Target, a MoaD/ThiS family protein from Streptomyces: MPPDVHVVVPEFLFGGHLLSGNGEPVNAADLEQLRTLLNLRHSPAAARLWDESGTVRRNVIVVRNGELVPRTEHALLRFDDGDEIEFVLQFAGG

Starting binder: SEEERVERYKRAHRRLLRRFPVSPKRRKVMNSLEEHLDEDPSLFMAMVDYFVTKVKLSREELEEAYRIMEEEGVPEDILEYVRRQIERR

Co-folded model of the target and the binder:
């Protein structure tokens, strides 16, 4: 049974299509399952988090429980019950 | 040098956190990003964007944040982004 996680997304990308800064509950064990579920629930907005290969886009930072997850660790990242997964944009301006 | 740029970014970040009322949750995220600046200095732009969009600053407060970053030698491209955010307030 996949862990219960809370997902927080960039506000301006999702303009009200996802839960606000309080997050949205998702049952997912890793980034791949999270991607599948977010894309299913929130197409097309959620697709903006990933590149064509399904990897987190280079301008998107994954933060787990307030701590940055280096990109080299994404493939091995496994979630625990109660984790908060926040997607942070690296570049939003101009 | 890159090392000098990262040190300027850390000083700017620390001054911003001292000056503005950043919640414990937001502070933890920003501190985690700072911890990785030596490995990836481009994370500073993400820290600025996060600060500007999540801390909910007034126009006046954002102008003060701009001055702090300018004083610490933050590059013009990042300062330009902050200027645009001020104009939208």
């Amino acid at each position: 049974m996949p862990p219960d996680v809370h997902v927080v997304v960039p506000e301006f990308l999702f303009g009200g299509h996802l839960l606000s800064g309080n997050g949205e509950p998702v049952n997912a064990a890793d980034l791949e399952q999270l991607r599948t579920l977010l894309n299913l629930r929130h197409s097309p907005a959620a697709a903006r988090l990933w590149d064509e290969s399904g990897t987190v886009r280079r301008n998107v930072i994954v933060v787990r429980n307030g701590e940055l997850v280096p990109r080299t660790e994404h493939a091995l990242l496994r979630f625990d019950d109660g984790d908060e997964i926040e997607f942070v944009l690296q570049f939003a301006g101009g | 040098s890159e090392e000098e740029r990262v040190e300027r970014y850390k000083r700017a970040h620390r001054r911003l956190l001292r000056r503005f009322p950043v919640s414990p949750k937001r502070r933890k995220v920003m501190n985690s990003l700072e911890e990785h600046l030596d490995e990836d200095p481009s994370l500073f732009m993400a820290m600025v964007d996060y600060f500007v969009t999540k801390v909910k600053l007034s126009r006046e407060e954002l102008e003060e944040a701009y001055r702090i970053m300018e004083e610490e030698g933050v590059p013009e491209d990042i300062l330009e982004y902050v200027r645009r955010q001020i104009e939208r307030r």

All structures and effects on binding described here are computed predictions, not measurements.

## Trial 1: position 35

With arginine in place of Glu35 in helix 2, the design is expected to be a stronger binder. The glutamate has no stable contact with the target, whereas the arginine forms a salt bridge with target Glu67. Binder Ser32 also gains a hydrogen bond to Glu67. Swapping a like charge for an opposite one beside this acidic loop residue probably explains the gain. This design becomes the baseline.

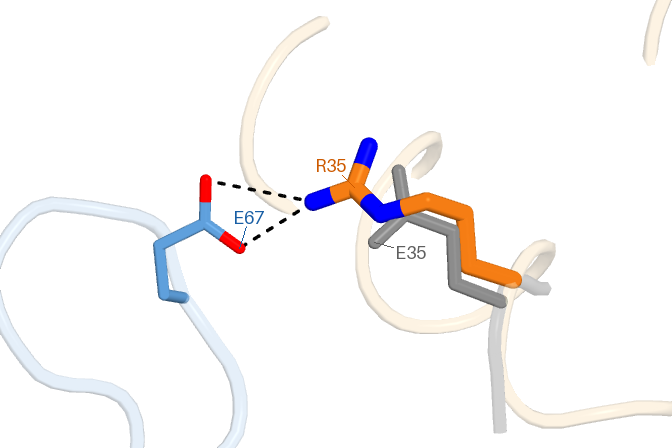
Arginine in place of binder Glu35 near target Glu67, with the old side chain gray, the new one orange and target residues blue. Each close-up shows one of several predicted models, with close polar atoms joined by dashes; the description keeps to bonds found in a majority of the models.

## Trial 2: position 81

Lysine in place of Tyr81, in helix 5, leaves the expected binding about the same. Both side chains pack against Phe91 in the target's C-terminal tail, so the methylene groups of lysine can apparently stand in for the ring. Elsewhere, binder Tyr50 loses a hydrogen bond to target Glu86. The baseline keeps its tyrosine.

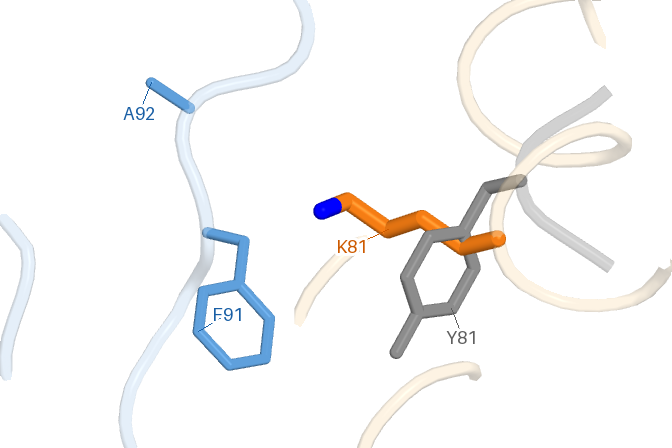
Lysine in place of binder Tyr81, with target Phe91 and Ala92.

## Trial 3: position 36

Leucine in place of His36 is expected to make a much weaker binder. The histidine, in helix 2, rests against target Leu68; with leucine, the complex can no longer be modelled reliably. Pairing two leucines sounds reasonable, but the site may depend on the flat shape or polarity of histidine. The baseline stands.

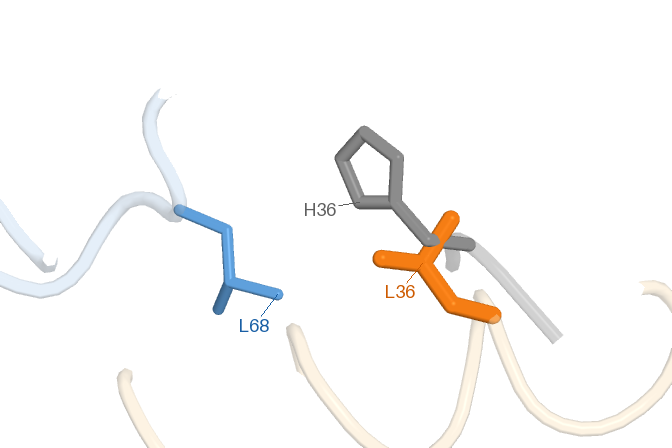
Leucine in place of binder His36, with target Leu68.

## Trial 4: positions 26 and 43

This trial puts lysine in place of Arg26 and phenylalanine in place of Leu43, and a much weaker binder is expected. In the baseline, Arg26 in helix 2 only grazes target Gly21 and Glu86, while Leu43 in helix 3 packs against target Ile61. The variant has no dependable binding position. A rigid ring might crowd Ile61, but either mutation could be responsible, and neither is kept.

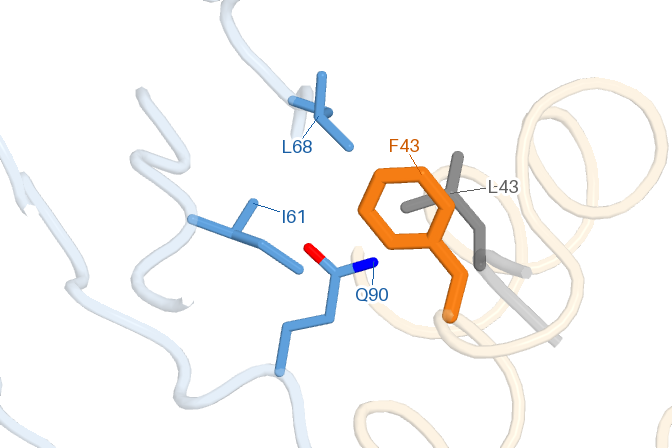
Phenylalanine in place of binder Leu43, with target Ile61, Leu68 and Gln90.

## Trial 5: positions 28 and 54

With isoleucine in place of Lys28 and methionine in place of Lys54, the design is expected to bind far more weakly. Lys28, in helix 2, hydrogen-bonds to the backbone of target Asn65 and lies along Gly66 and Glu67. Lys54, in helix 3, brushes target Val9 and Glu86. The prediction no longer settles on a complex. Each mutation removes a positive charge near a target glutamate, and isoleucine cannot supply the side-chain hydrogen bond, so both may contribute. The lysines stay.

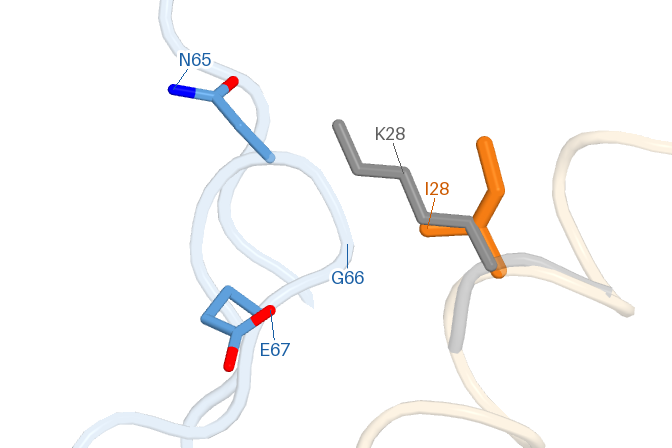
Isoleucine in place of binder Lys28, with target Asn65, Gly66 and Glu67.

## Trial 6: position 26

Glutamine in place of Arg26 is expected to give a weaker binder. The arginine's light contact with target Gly21 and Glu86 disappears. Binder Tyr50 also loses its hydrogen bond and packing with Glu86, and binder Val29 leaves target Val63. Arginine's reach and charge may help seat this part of the interface, even with little direct contact. The baseline is unchanged.

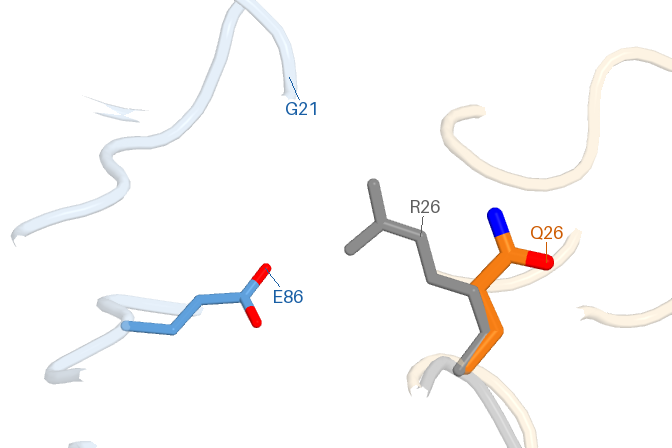
Glutamine in place of binder Arg26, with target Gly21 and Glu86.

## Trial 7: position 45

A stronger binder is expected with lysine in place of Met45 in helix 3. Lysine packs on target Phe91 as methionine does. Binder Ile78 now joins it there, while binder Leu33 loses contact with target Ile61. A long side chain with a charged tip may suit the tail, which has an aromatic ring and exposed backbone oxygens, though the contacts show no new polar bond. The mutation enters the baseline.

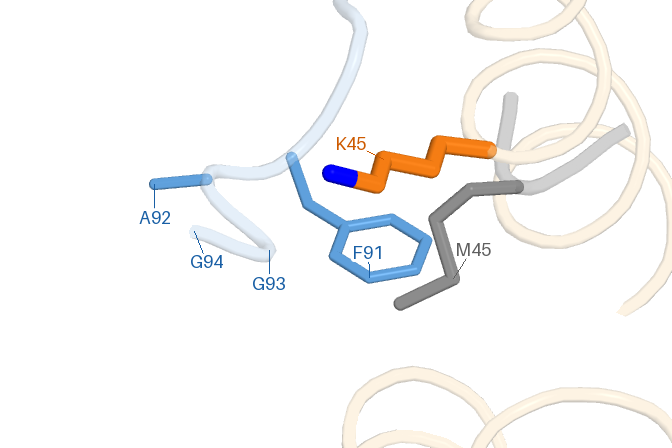
Lysine in place of binder Met45, with target Phe91, Ala92, Gly93 and Gly94.

## Trial 8: positions 25 and 32

Alanine in place of both Lys25 and Ser32 makes for a much weaker expected binder. These helix 2 residues provide polar links: Lys25 a salt bridge to target Glu84, and Ser32 hydrogen bonds to target Glu67 and the backbone of Leu68. A methyl group can form none of these, which plausibly explains why the binder's placement becomes uncertain. The two effects cannot be separated, and the pair is dropped.

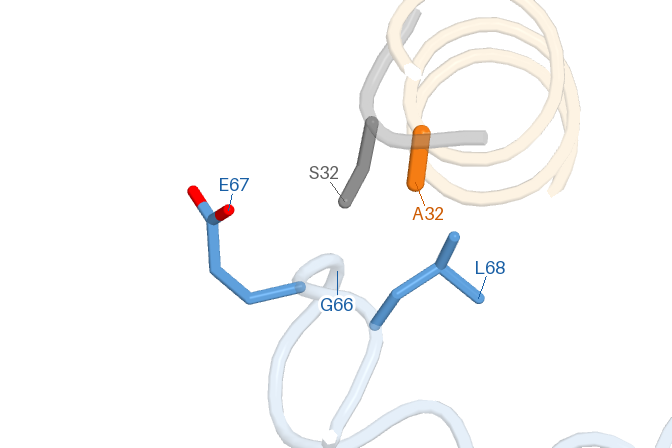
Alanine in place of binder Ser32, with target Gly66, Glu67 and Leu68.

## Trial 9: positions 28 and 46

Asparagine in place of Lys28, together with glutamine in place of Ala46, is expected to yield a much weaker binder. The short asparagine gives up the bond to target Asn65 and only skims Gly66. In helix 3, the glutamine keeps alanine's contact with target Gln90, reaches Ile61 and hydrogen-bonds to the Asn59 backbone. However, binder Ser42 loses its hydrogen bonds to Gln90, and binder Leu33 shifts from target Leu68 to Ile61. The new contacts apparently cannot offset the losses, and the baseline holds.

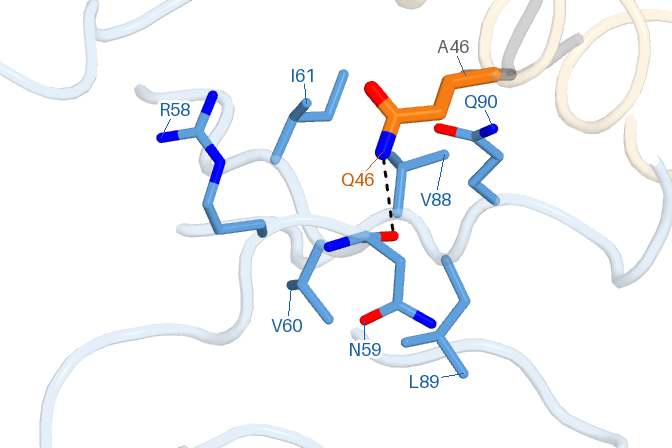
Glutamine in place of binder Ala46, with target Arg58 to Ile61 and Val88 to Gln90.

## Trial 10: position 36

With tyrosine in place of His36, the design is expected to be a weaker binder. Tyrosine keeps the packing on target Leu68 and extends to Pro70, and binder Lys54 gains a salt bridge with target Glu86. These contacts do not explain the decline. Since leucine also fares poorly here, the site may prefer a small polar ring. Histidine remains.

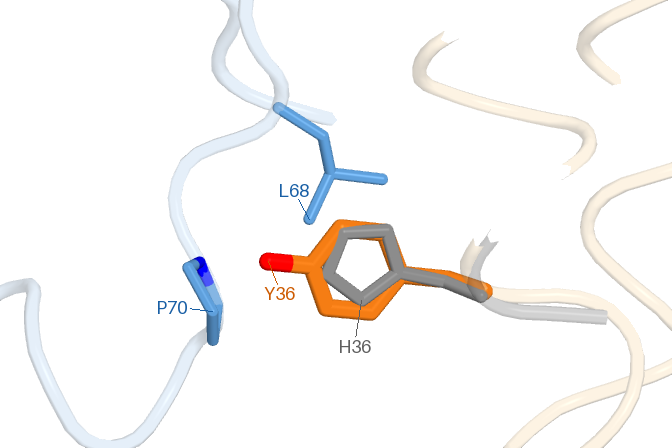
Tyrosine in place of binder His36, with target Leu68 and Pro70.

## Trial 11: position 43

Valine in place of Leu43 is also expected to weaken binding. In the current baseline, the leucine touches both target Ile61 and Leu68, while valine reaches only Ile61. Being one carbon smaller, it probably fills this hydrophobic patch less well, even though binder Leu33 regains contact with Ile61. The mutation is set aside.

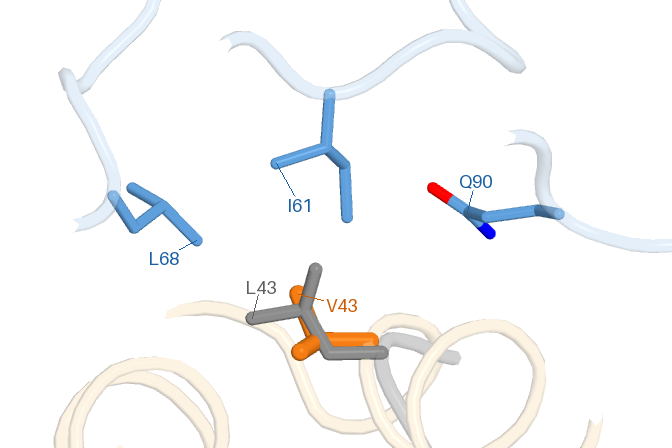
Valine in place of binder Leu43, with target Ile61, Leu68 and Gln90.

## Trial 12: positions 43 and 45

Isoleucine in place of Leu43 and arginine in place of Lys45 together give what is expected to be a stronger binder. Like valine, isoleucine contacts only target Ile61, which binder Leu33 again touches, but it preserves leucine's volume. Arginine packs against target Gln90 as well as Phe91, covering more of the tail than lysine. The gain could come from either mutation, and both join the baseline.

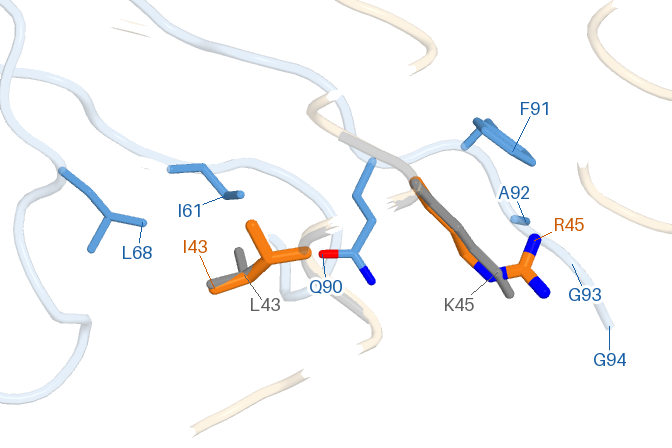
Isoleucine in place of binder Leu43 and arginine in place of Lys45, with target Ile61, Leu68 and Gln90 to Gly94.

## Trial 13: position 33

Tyrosine in place of Leu33 is expected to produce a far weaker binder. The leucine, in helix 2, fits against target Ile61 and Leu68, and without it no trustworthy complex emerges. A larger ring bearing a hydroxyl is probably too bulky or too polar for this aliphatic patch. Leucine stays in the baseline.

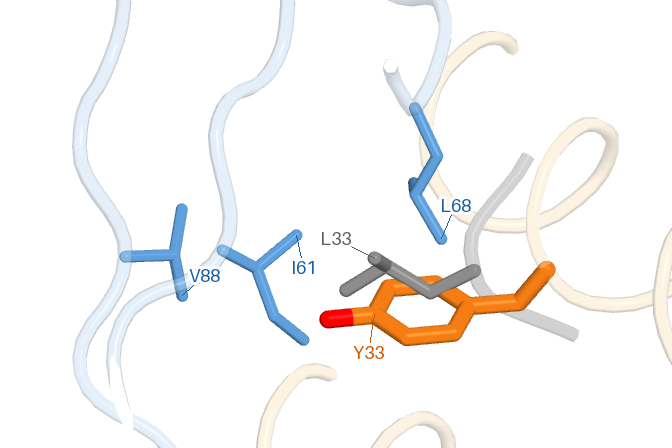
Tyrosine in place of binder Leu33, with target Ile61, Leu68 and Val88.

## Trial 14: positions 28 and 81

A much weaker binder is expected from histidine in place of Lys28 combined with isoleucine in place of Tyr81. Histidine touches target Gly66 and hydrogen-bonds to Glu67, but misses the Asn65 backbone. Isoleucine hardly reaches target Phe91, and binder Arg45 and Val48 lose their packing on that ring too. With both the loop and the tail disturbed, the cause cannot be pinned on one mutation. Neither is carried forward.

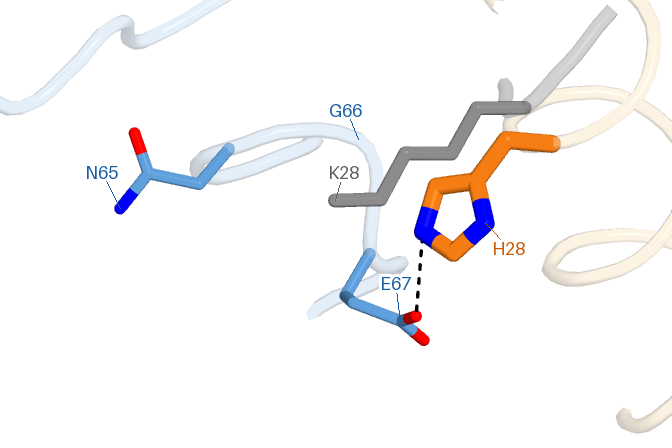
Histidine in place of binder Lys28, with target Asn65, Gly66 and Glu67.

## Trial 15: positions 46 and 77

With glutamine in place of Ala46 and threonine in place of Asp77, the design is expected to be a much weaker binder. Glutamine again bonds to the target's Asn59 backbone, and packs on Ile61, Val88 and Gln90. In helix 5, position 77 merely trades a faint contact with target Gly93 for one with Gly94. Binder Asp49 gains contact with target Phe91 as Val48 loses it. Glutamine appears in two poor designs, which suggests crowding at position 46, although it is never tested alone. The baseline stands.

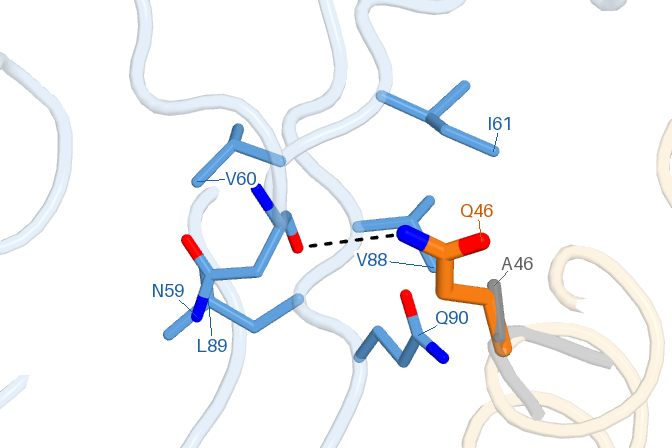
Glutamine in place of binder Ala46, with target Asn59 to Ile61 and Val88 to Gln90.

## Trial 16: positions 25 and 78

Arginine in place of Lys25 and valine in place of Ile78 are expected to leave the binder about as strong as before. Arginine keeps the salt bridge with target Glu84 and adds one with Glu86. Valine, in helix 5, packs on target Phe91 as isoleucine does. Both mutations preserve the chemistry of their sites and seem tolerated, though opposing effects could cancel. The baseline does not change.

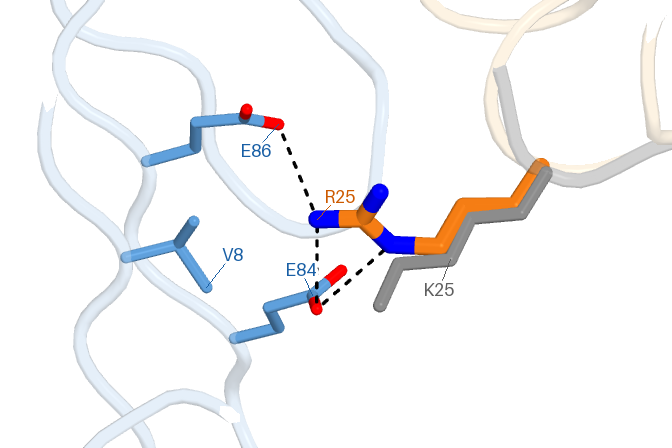
Arginine in place of binder Lys25, with target Val8, Glu84 and Glu86.

## Trial 17: positions 25 and 46

The design with asparagine in place of Lys25 and histidine in place of Ala46 is expected to be a weaker binder. Asparagine loses the salt bridge to target Glu84 and finds no lasting partner. Histidine hydrogen-bonds to the target's Asn59 backbone and presses against Ile61, Val88, Leu89 and Gln90. The lost charge, crowding at position 46, or both may outweigh this broader contact. Both mutations are discarded.

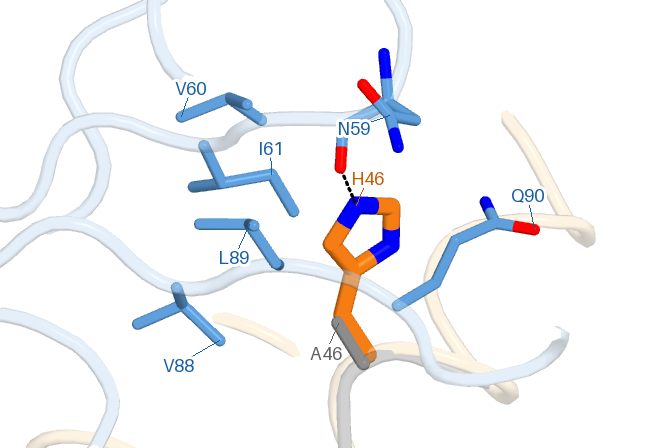
Histidine in place of binder Ala46, with target Asn59 to Ile61 and Val88 to Gln90.

## Trial 18: positions 49 and 78

With asparagine in place of Asp49 and valine in place of Ile78, a stronger binder is expected. The aspartate, in helix 3, sits loosely beside target Phe12, Leu89 and Phe91. Asparagine hydrogen-bonds to the Leu89 backbone and packs on Phe91, while binder Arg45 gains a bond to the Phe91 backbone. Valine maintains isoleucine's contact with that ring. A neutral amide can donate a hydrogen bond where a carboxylate cannot, which offers a plausible explanation, but neither mutation is tested alone. Both are kept.

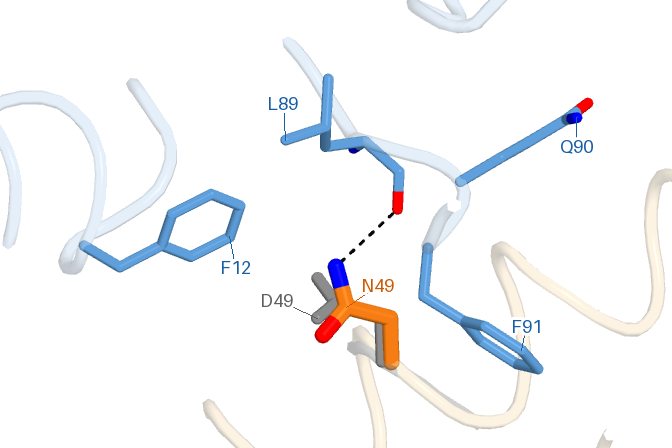
Asparagine in place of binder Asp49, with target Phe12, Leu89, Gln90 and Phe91.

## The resulting design and the target's preferences

The design from trial 18 is the best overall. It carries Arg35, Ile43, Arg45, Asn49 and Val78, has a confidently modelled interface, and is expected to be a much stronger binder than the starting design.

Final binder: SEEERVERYKRAHRRLLRRFPVSPKRRKVMNSLERHLDEDPSIFRAMVNYFVTKVKLSREELEEAYRIMEEEGVPEDVLEYVRRQIERR

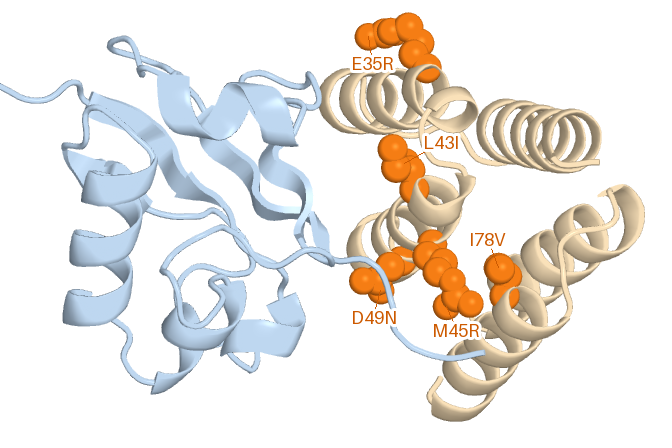
The final complex, with the target pale blue, the binder pale orange and side chains that differ from the start as orange spheres.

The predictions favor positive charges facing the target's glutamates: binder Arg35 at Glu67, lysine or arginine at position 25 for Glu84, and Arg26 and Lys54 near Glu86. Along the target loop from Asn65 to Leu68, they favor keeping the hydrogen bonds of binder Lys28 and Ser32, with histidine at position 36.

The target's hydrophobic patch of Ile61, Val63 and Leu68 appears to want well-fitted aliphatic side chains: binder Val29, Leu33 and a leucine-sized residue at position 43. Binder Tyr50 covers nearby target Val88. At the tail, the favored arrangement surrounds target Phe91 with binder Val48, Val78 and Tyr81, while binder Arg45 and Asn49 both pack on it and hydrogen-bond to the target backbone.

The predictions argue against tyrosine at binder position 33, leucine or tyrosine at 36, valine at 43 and glutamine at 26. Less certainly, because these mutations come only in pairs, they discourage replacing Lys28 or Ser32, removing the charge at 25, placing phenylalanine at 43 and enlarging Ala46, even when the larger side chain makes more contacts.